Biochemist: The target is a DUF2325 domain-containing protein from Clostridia.

Target sequence: MSVVIIGGLDRMNSHYKNICKKHGCKSKVFTQPPANFQNQIGNPDLIVVFTKTVAHKMLDVATLKAQRTGTAIKYCHSSSSGALDEVLSEHLAC

Starting nanobody, numbered sequentially along the chain: DVQLQASGGGSVQAGGSLRLSCVASQNISNIPNLGWYRQVPGSQRERVALIVGRITEYAGSVEGRFTISRDNAKNSIYLQMNNLKPEDSAVYYCRALPGREYWGQGTQVTVSS

The two are predicted to dock like this:
Amino acid sequence: MSVVIIGGLDRMNSHYKNICKKHGCKSKVFTQPPANFQNQIGNPDLIVVFTKTVAHKMLDVATLKAQRTGTAIKYCHSSSSGALDEVLSEHLAC
Amino acid sequence: DVQLQASGGGSVQAGGSLRLSCVASQNISNIPNLGWYRQVPGSQRERVALIVGRITEYAGSVEGRFTISRDNAKNSIYLQMNNLKPEDSAVYYCRALPGREYWGQGTQVTVSS
């Protein structure tokens, strides 16, 4: 399963990747907007958005992507390791 | 197209309250990103409050004082503004992102000392 994470803290990038790996997921993490984010977001199985910290333009791109393609999207206020762990656990249990 | 009609602005003393309303021309229950922005002349619009999914987010300067909400039955979003300060004076705009960006016409809020 592939997961794209947007928002969160720069210093947590490796922690987010490790949590995804623990759940058997491949991940891309965008804590800041890259050039060509529209293309780099790709077609993941899940988008996780850390809403408190996400740049507005990344939120808009992710929201439109999910809406147009039916990609699953989860919004999460907290960007902690525990919050991400809970989101992935809940999504995979379904 | 989504048409948005903002209302509820006005003049109020510092410490007062106002409730802004924004009525959409179509059902908002499926719109994933709704918000309120404000602009002082000469500055960029700044995000004040956001609803995305079940999450609400606020600018730090208004957190604890402003509450965004929606009423899907009335196709409306609201901004309850409490403990208003002179620096909250601005034109307030509602915004919807159902596939492309739509803005309301704005409603003026003026807070006097």

Structural biologist: All structures and binding changes here are computed predictions, not measurements.

Biochemist: Should I expect P98H, in the nanobody's CDR3, to leave binding intact or change it?

Structural biologist: Expect a large change for the better. Histidine only grazes target Q67, as proline does, but the backbone of binder L97 gains a hydrogen bond to Q67, while binder P32 loses its packing on target T63. Removing the rigid proline may let the loop settle more favorably. This candidate becomes the template, the design that further substitutions build on.

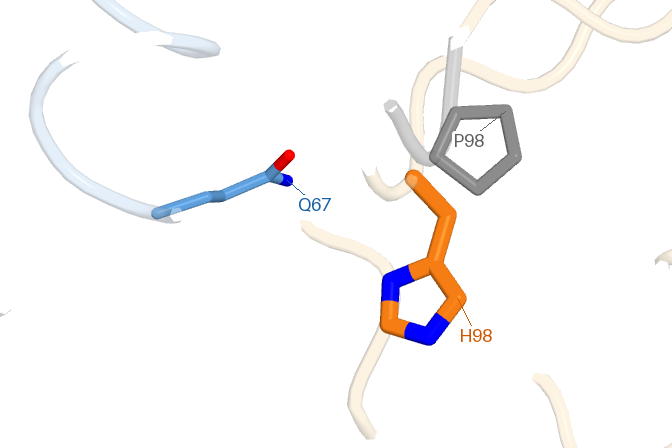
P98H beside target Q67, with the old side chain gray, the new one orange and target residues blue. Only one of the repeated predictions is pictured each time, with dashes for its possible hydrogen bonds; the text counts only contacts that most of the models share.

Biochemist: Is predicted binding stronger or weaker with L50P, in CDR2?

Structural biologist: Much weaker. Leucine brushes target L59, whereas proline makes no lasting contact, although binder V52 now reaches L59. So small a contact hardly explains the loss; proline, lacking a backbone NH, probably distorts the strand. We keep leucine.

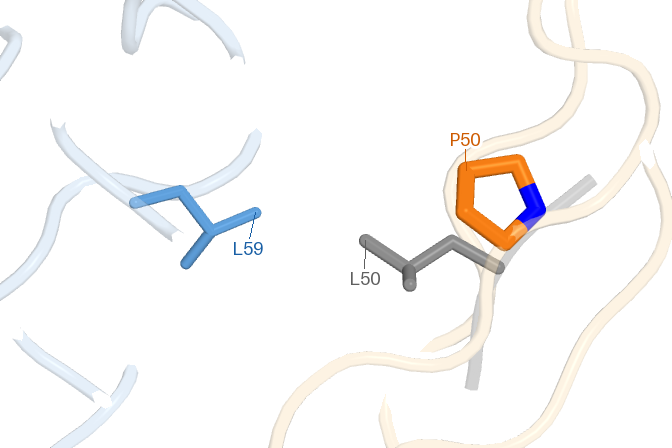
L50P with target L59.

Biochemist: Does G99D, in CDR3, cost us anything?

Structural biologist: No, predicted binding holds. The backbones of binder G99 and L97 lose their hydrogen bonds to target Q67, and aspartate just skims target L64. Binder P32 regains its packing on target T63, perhaps compensating. With no gain, glycine stays.

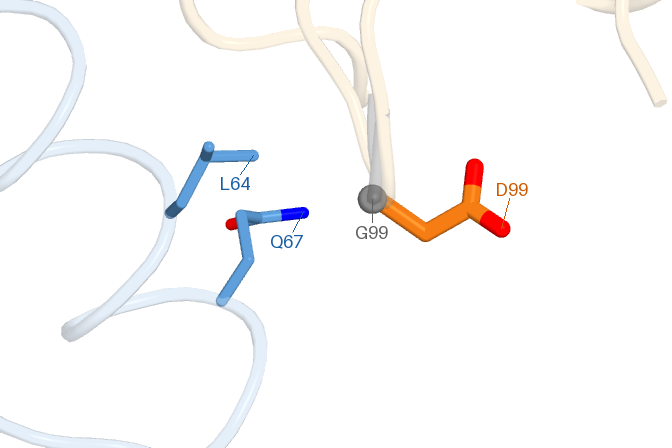
G99D with target L64 and Q67.

Biochemist: Characterise the binding outcome of N33Y, in CDR1.

Structural biologist: Improved binding, in the model. The template's asparagine lightly touches target L59, D60 and T63, whereas tyrosine packs against L59, plausibly covering that hydrophobic side chain better. An unfavorable approach between binder E101 and target D60, both negative, also disappears. Y33 joins H98 in the template.

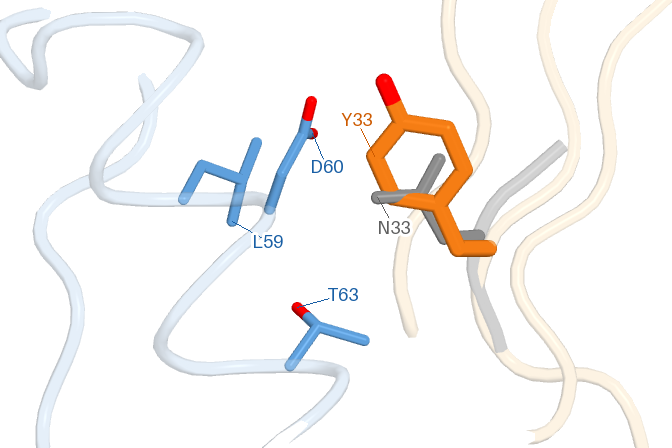
N33Y with target L59, D60 and T63.

Biochemist: Does R95Y, in CDR3, reduce binding?

Structural biologist: Yes, the predicted reduction is severe. Arginine forms a salt bridge with target D60, and with tyrosine the nanobody cannot be placed reliably. A neutral ring cannot replace that charge pairing, which suggests the bridge is an anchor. R95 stays.

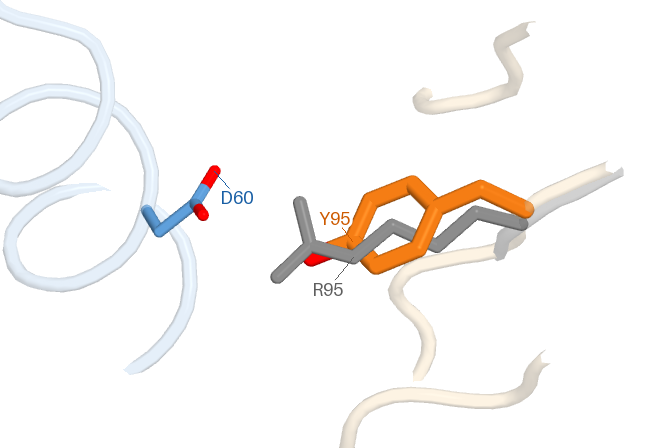
R95Y with target D60.

Biochemist: Should I expect V52R, in CDR2, to change binding?

Structural biologist: Yes, it is predicted to be far worse. Valine rests against target Y75, while the arginine candidate has no dependable binding arrangement. A long, charged side chain probably cannot fit where the compact valine sits, so we retain V52.

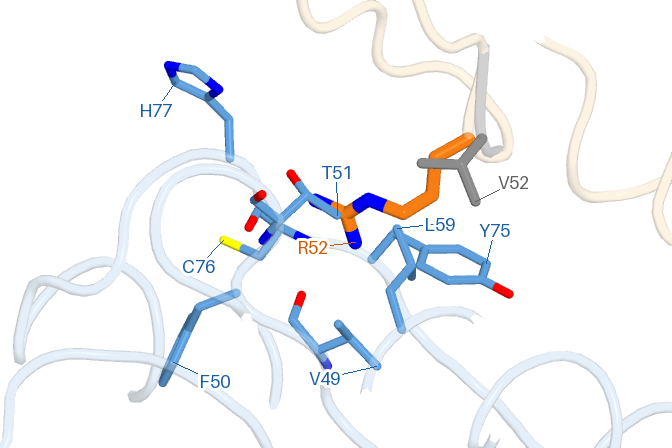
V52R overlaid on the template's pose, with target V49, F50, T51, L59, Y75, C76 and H77.

Biochemist: Pick the word for G99N's predicted binding: stronger or weaker?

Structural biologist: Neither; about equal. The backbone hydrogen bond at this CDR3 position switches from target Q67 to R68. Binder L97 loses its own bond to Q67, while binder P32 packs against that residue. It looks like an even trade, and the template stands.

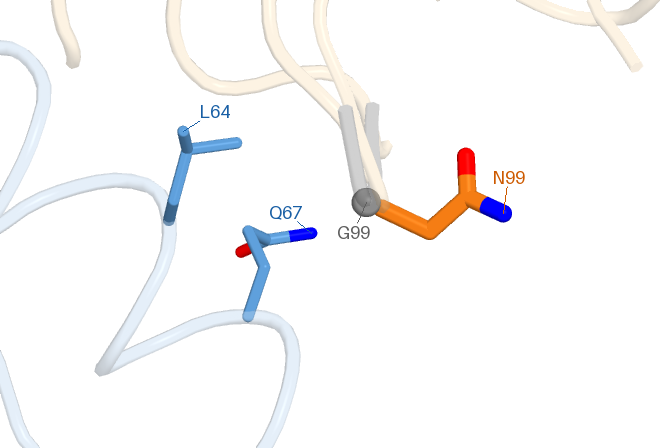
G99N with target L64 and Q67.

Biochemist: Does L97Y, in CDR3, cost us binding?

Structural biologist: Yes, a great deal of predicted binding is lost. Leucine lies against D60, T63 and L64 on the target's helix, and its backbone hydrogen-bonds to Q67. Tyrosine leaves the complex's geometry uncertain. Its longer, rigid ring may be too bulky here, so leucine remains.

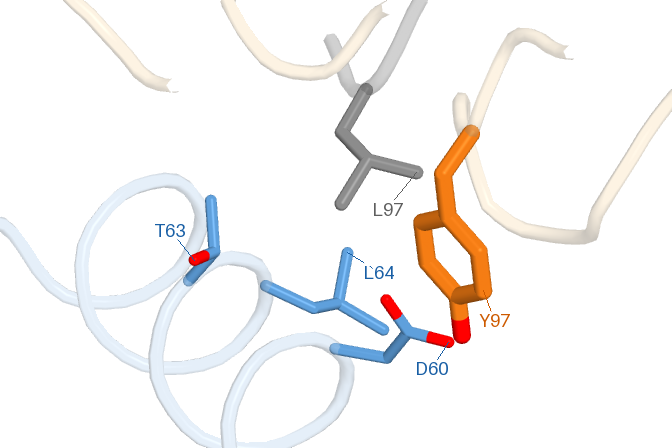
L97Y with target D60, T63 and L64.

Biochemist: How would you characterise Y33I?

Structural biologist: Essentially unchanged binding, as computed. Isoleucine keeps tyrosine's packing on target L59 and adds T63. Binder P32 gains contact with target T63 and Q67, and binder V52 with L59, but binder L97 loses its backbone bond to Q67. Hydrophobic contact seems to matter more here than aromaticity. Y33 stays.

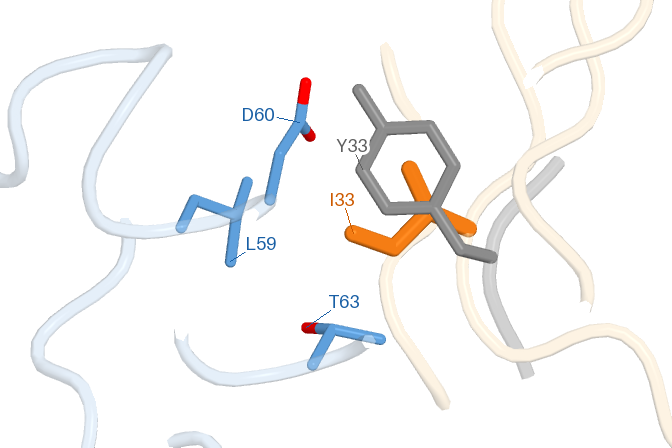
Y33I with target L59, D60 and T63.

Biochemist: Does H98N reduce binding?

Structural biologist: No, it holds in the prediction. Both side chains only skim target Q67, and binder P32 gains packing there. This suggests that the benefit of P98H comes from removing proline more than from anything specific to histidine. The template keeps H98.

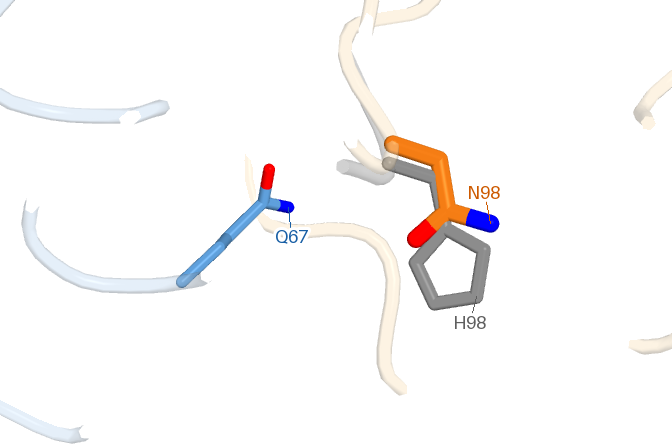
H98N with target Q67.

Biochemist: Should I expect Y33K to leave binding intact?

Structural biologist: No, expect it to be much worse. Tyrosine packs on target L59, but lysine yields no convincing complex. Although target D60 is nearby, a charge seems poorly suited to a spot against leucine where tyrosine and isoleucine both do well. We keep tyrosine.

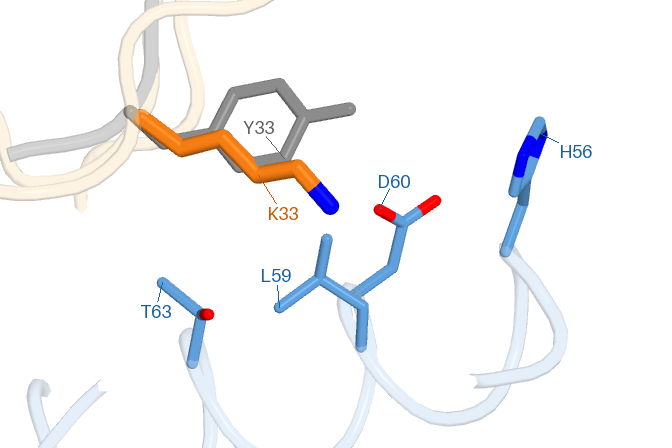
Y33K overlaid on the template's pose, with target H56, L59, D60 and T63.

Biochemist: Stronger or weaker with G53A, in CDR2?

Structural biologist: Neither; predicted binding is about level. Glycine and alanine both make only glancing contact with target Y75. The extra methyl group apparently fits without adding anything useful, so glycine stays.

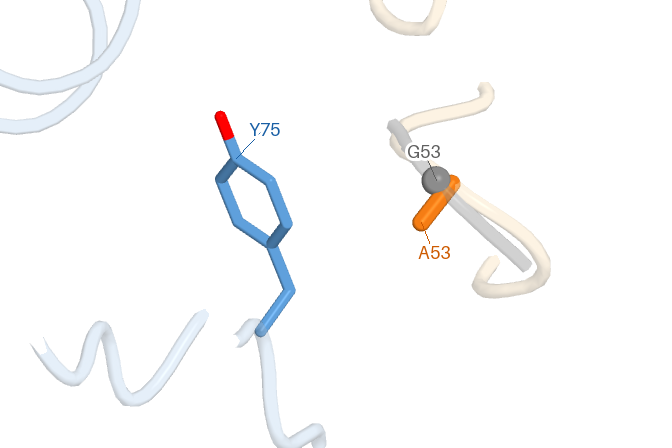
G53A with target Y75.

Biochemist: Is there a binding cost to V52Y?

Structural biologist: Yes, a large predicted loss. Valine's packing on target Y75 gives way to a complex that cannot be modelled with confidence. Since neutral tyrosine fares as poorly as charged arginine, size is the likely shared problem. Valine remains.

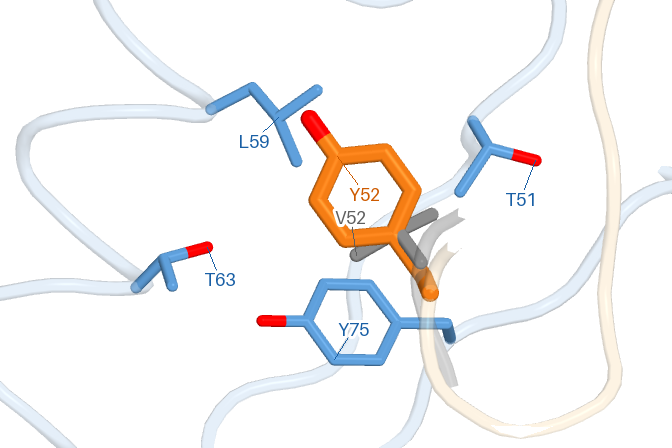
V52Y with target T51, L59, T63 and Y75.

Biochemist: Characterise the outcome of G99T.

Structural biologist: Predicted binding is about unchanged. Threonine packs on target Q67 and R68, and the backbone bond moves from Q67 to R68. Binder P32 and H98 also pack on Q67, but binder L97 loses its bond there. The added contact brings no net benefit, so we keep glycine.

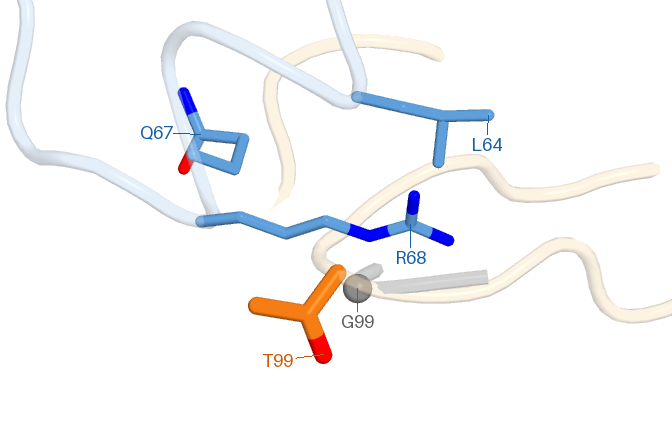
G99T with target L64, Q67 and R68.

Biochemist: Does P32N, in CDR1, reduce binding?

Structural biologist: No, it increases predicted binding. Proline only brushes target Q67, whereas asparagine hydrogen-bonds to it, as amide side chains readily do. The backbone of binder H98 also bonds to Q67, binder Y33 packs on target T63, and binder L50 on target L59. Both the new bond and the closer fit may contribute. N32 enters the template.

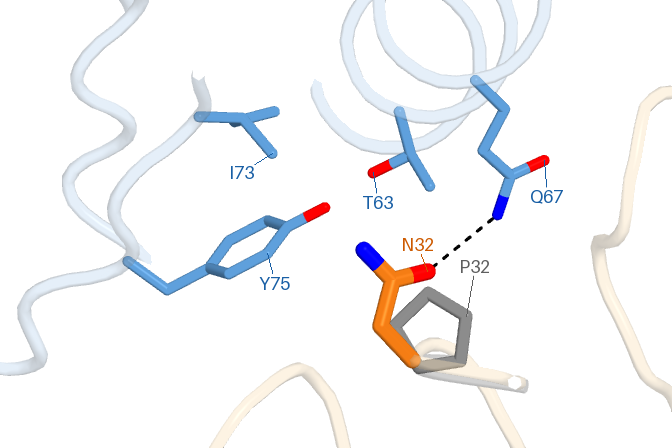
P32N with target T63, Q67, I73 and Y75.

Biochemist: Should I expect G99L to leave binding intact or change it?

Structural biologist: Expect it to stay about the same. Leucine keeps the backbone bonds that glycine now makes to target Q67 and R68 and packs against both, while binder H98 loses its bond to Q67. Four quite different replacements at position 99 change little, suggesting its side chain is unimportant. Glycine stays.

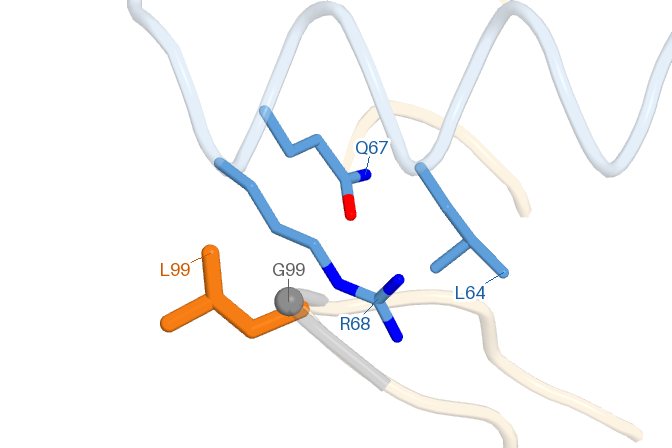
G99L with target L64, Q67 and R68.

Biochemist: Which design comes out best overall?

Structural biologist: The one carrying P32N/N33Y/P98H, which has a confidently modelled interface and is predicted to bind far better than the starting nanobody.

Its sequence: DVQLQASGGGSVQAGGSLRLSCVASQNISNINYLGWYRQVPGSQRERVALIVGRITEYAGSVEGRFTISRDNAKNSIYLQMNNLKPEDSAVYYCRALHGREYWGQGTQVTVSS

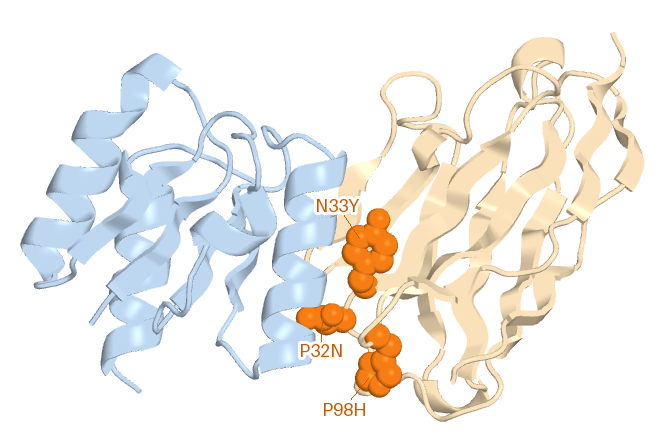
The whole final complex, with the target pale blue, the binder pale orange and the side chains that differ from the start as orange spheres.

Biochemist: What does this target want from a binder?

Structural biologist: The predictions favor a close fit along the target helix from H56 to R68. On the binder, that means a positive R95 paired with target D60, and leucine at 97 against D60, T63 and L64. Position 33 favors a hydrophobic side chain over target L59: isoleucine serves as well as tyrosine, which in the final design also hydrogen-bonds to D60. Target Q67 rewards hydrogen-bonding partners, supplied by binder N32 and the backbone of residues 97 to 99.

Beside the helix, the predictions favor a compact valine at binder position 52 against target Y75, with binder L50 on target L59. Binder R47 hydrogen-bonds to target H56, binder I55 packs on target Y75 and H77, and binder E57 bonds to target T51, H77 and the K52 backbone. These three are never varied, so their importance is untested.

Binder position 99 is permissive, 53 accepts alanine and 98 accepts asparagine. The predictions argue against proline at 32, 50 or 98, lysine at 33, large side chains at 52, tyrosine at 97, and giving up the salt bridge at 95.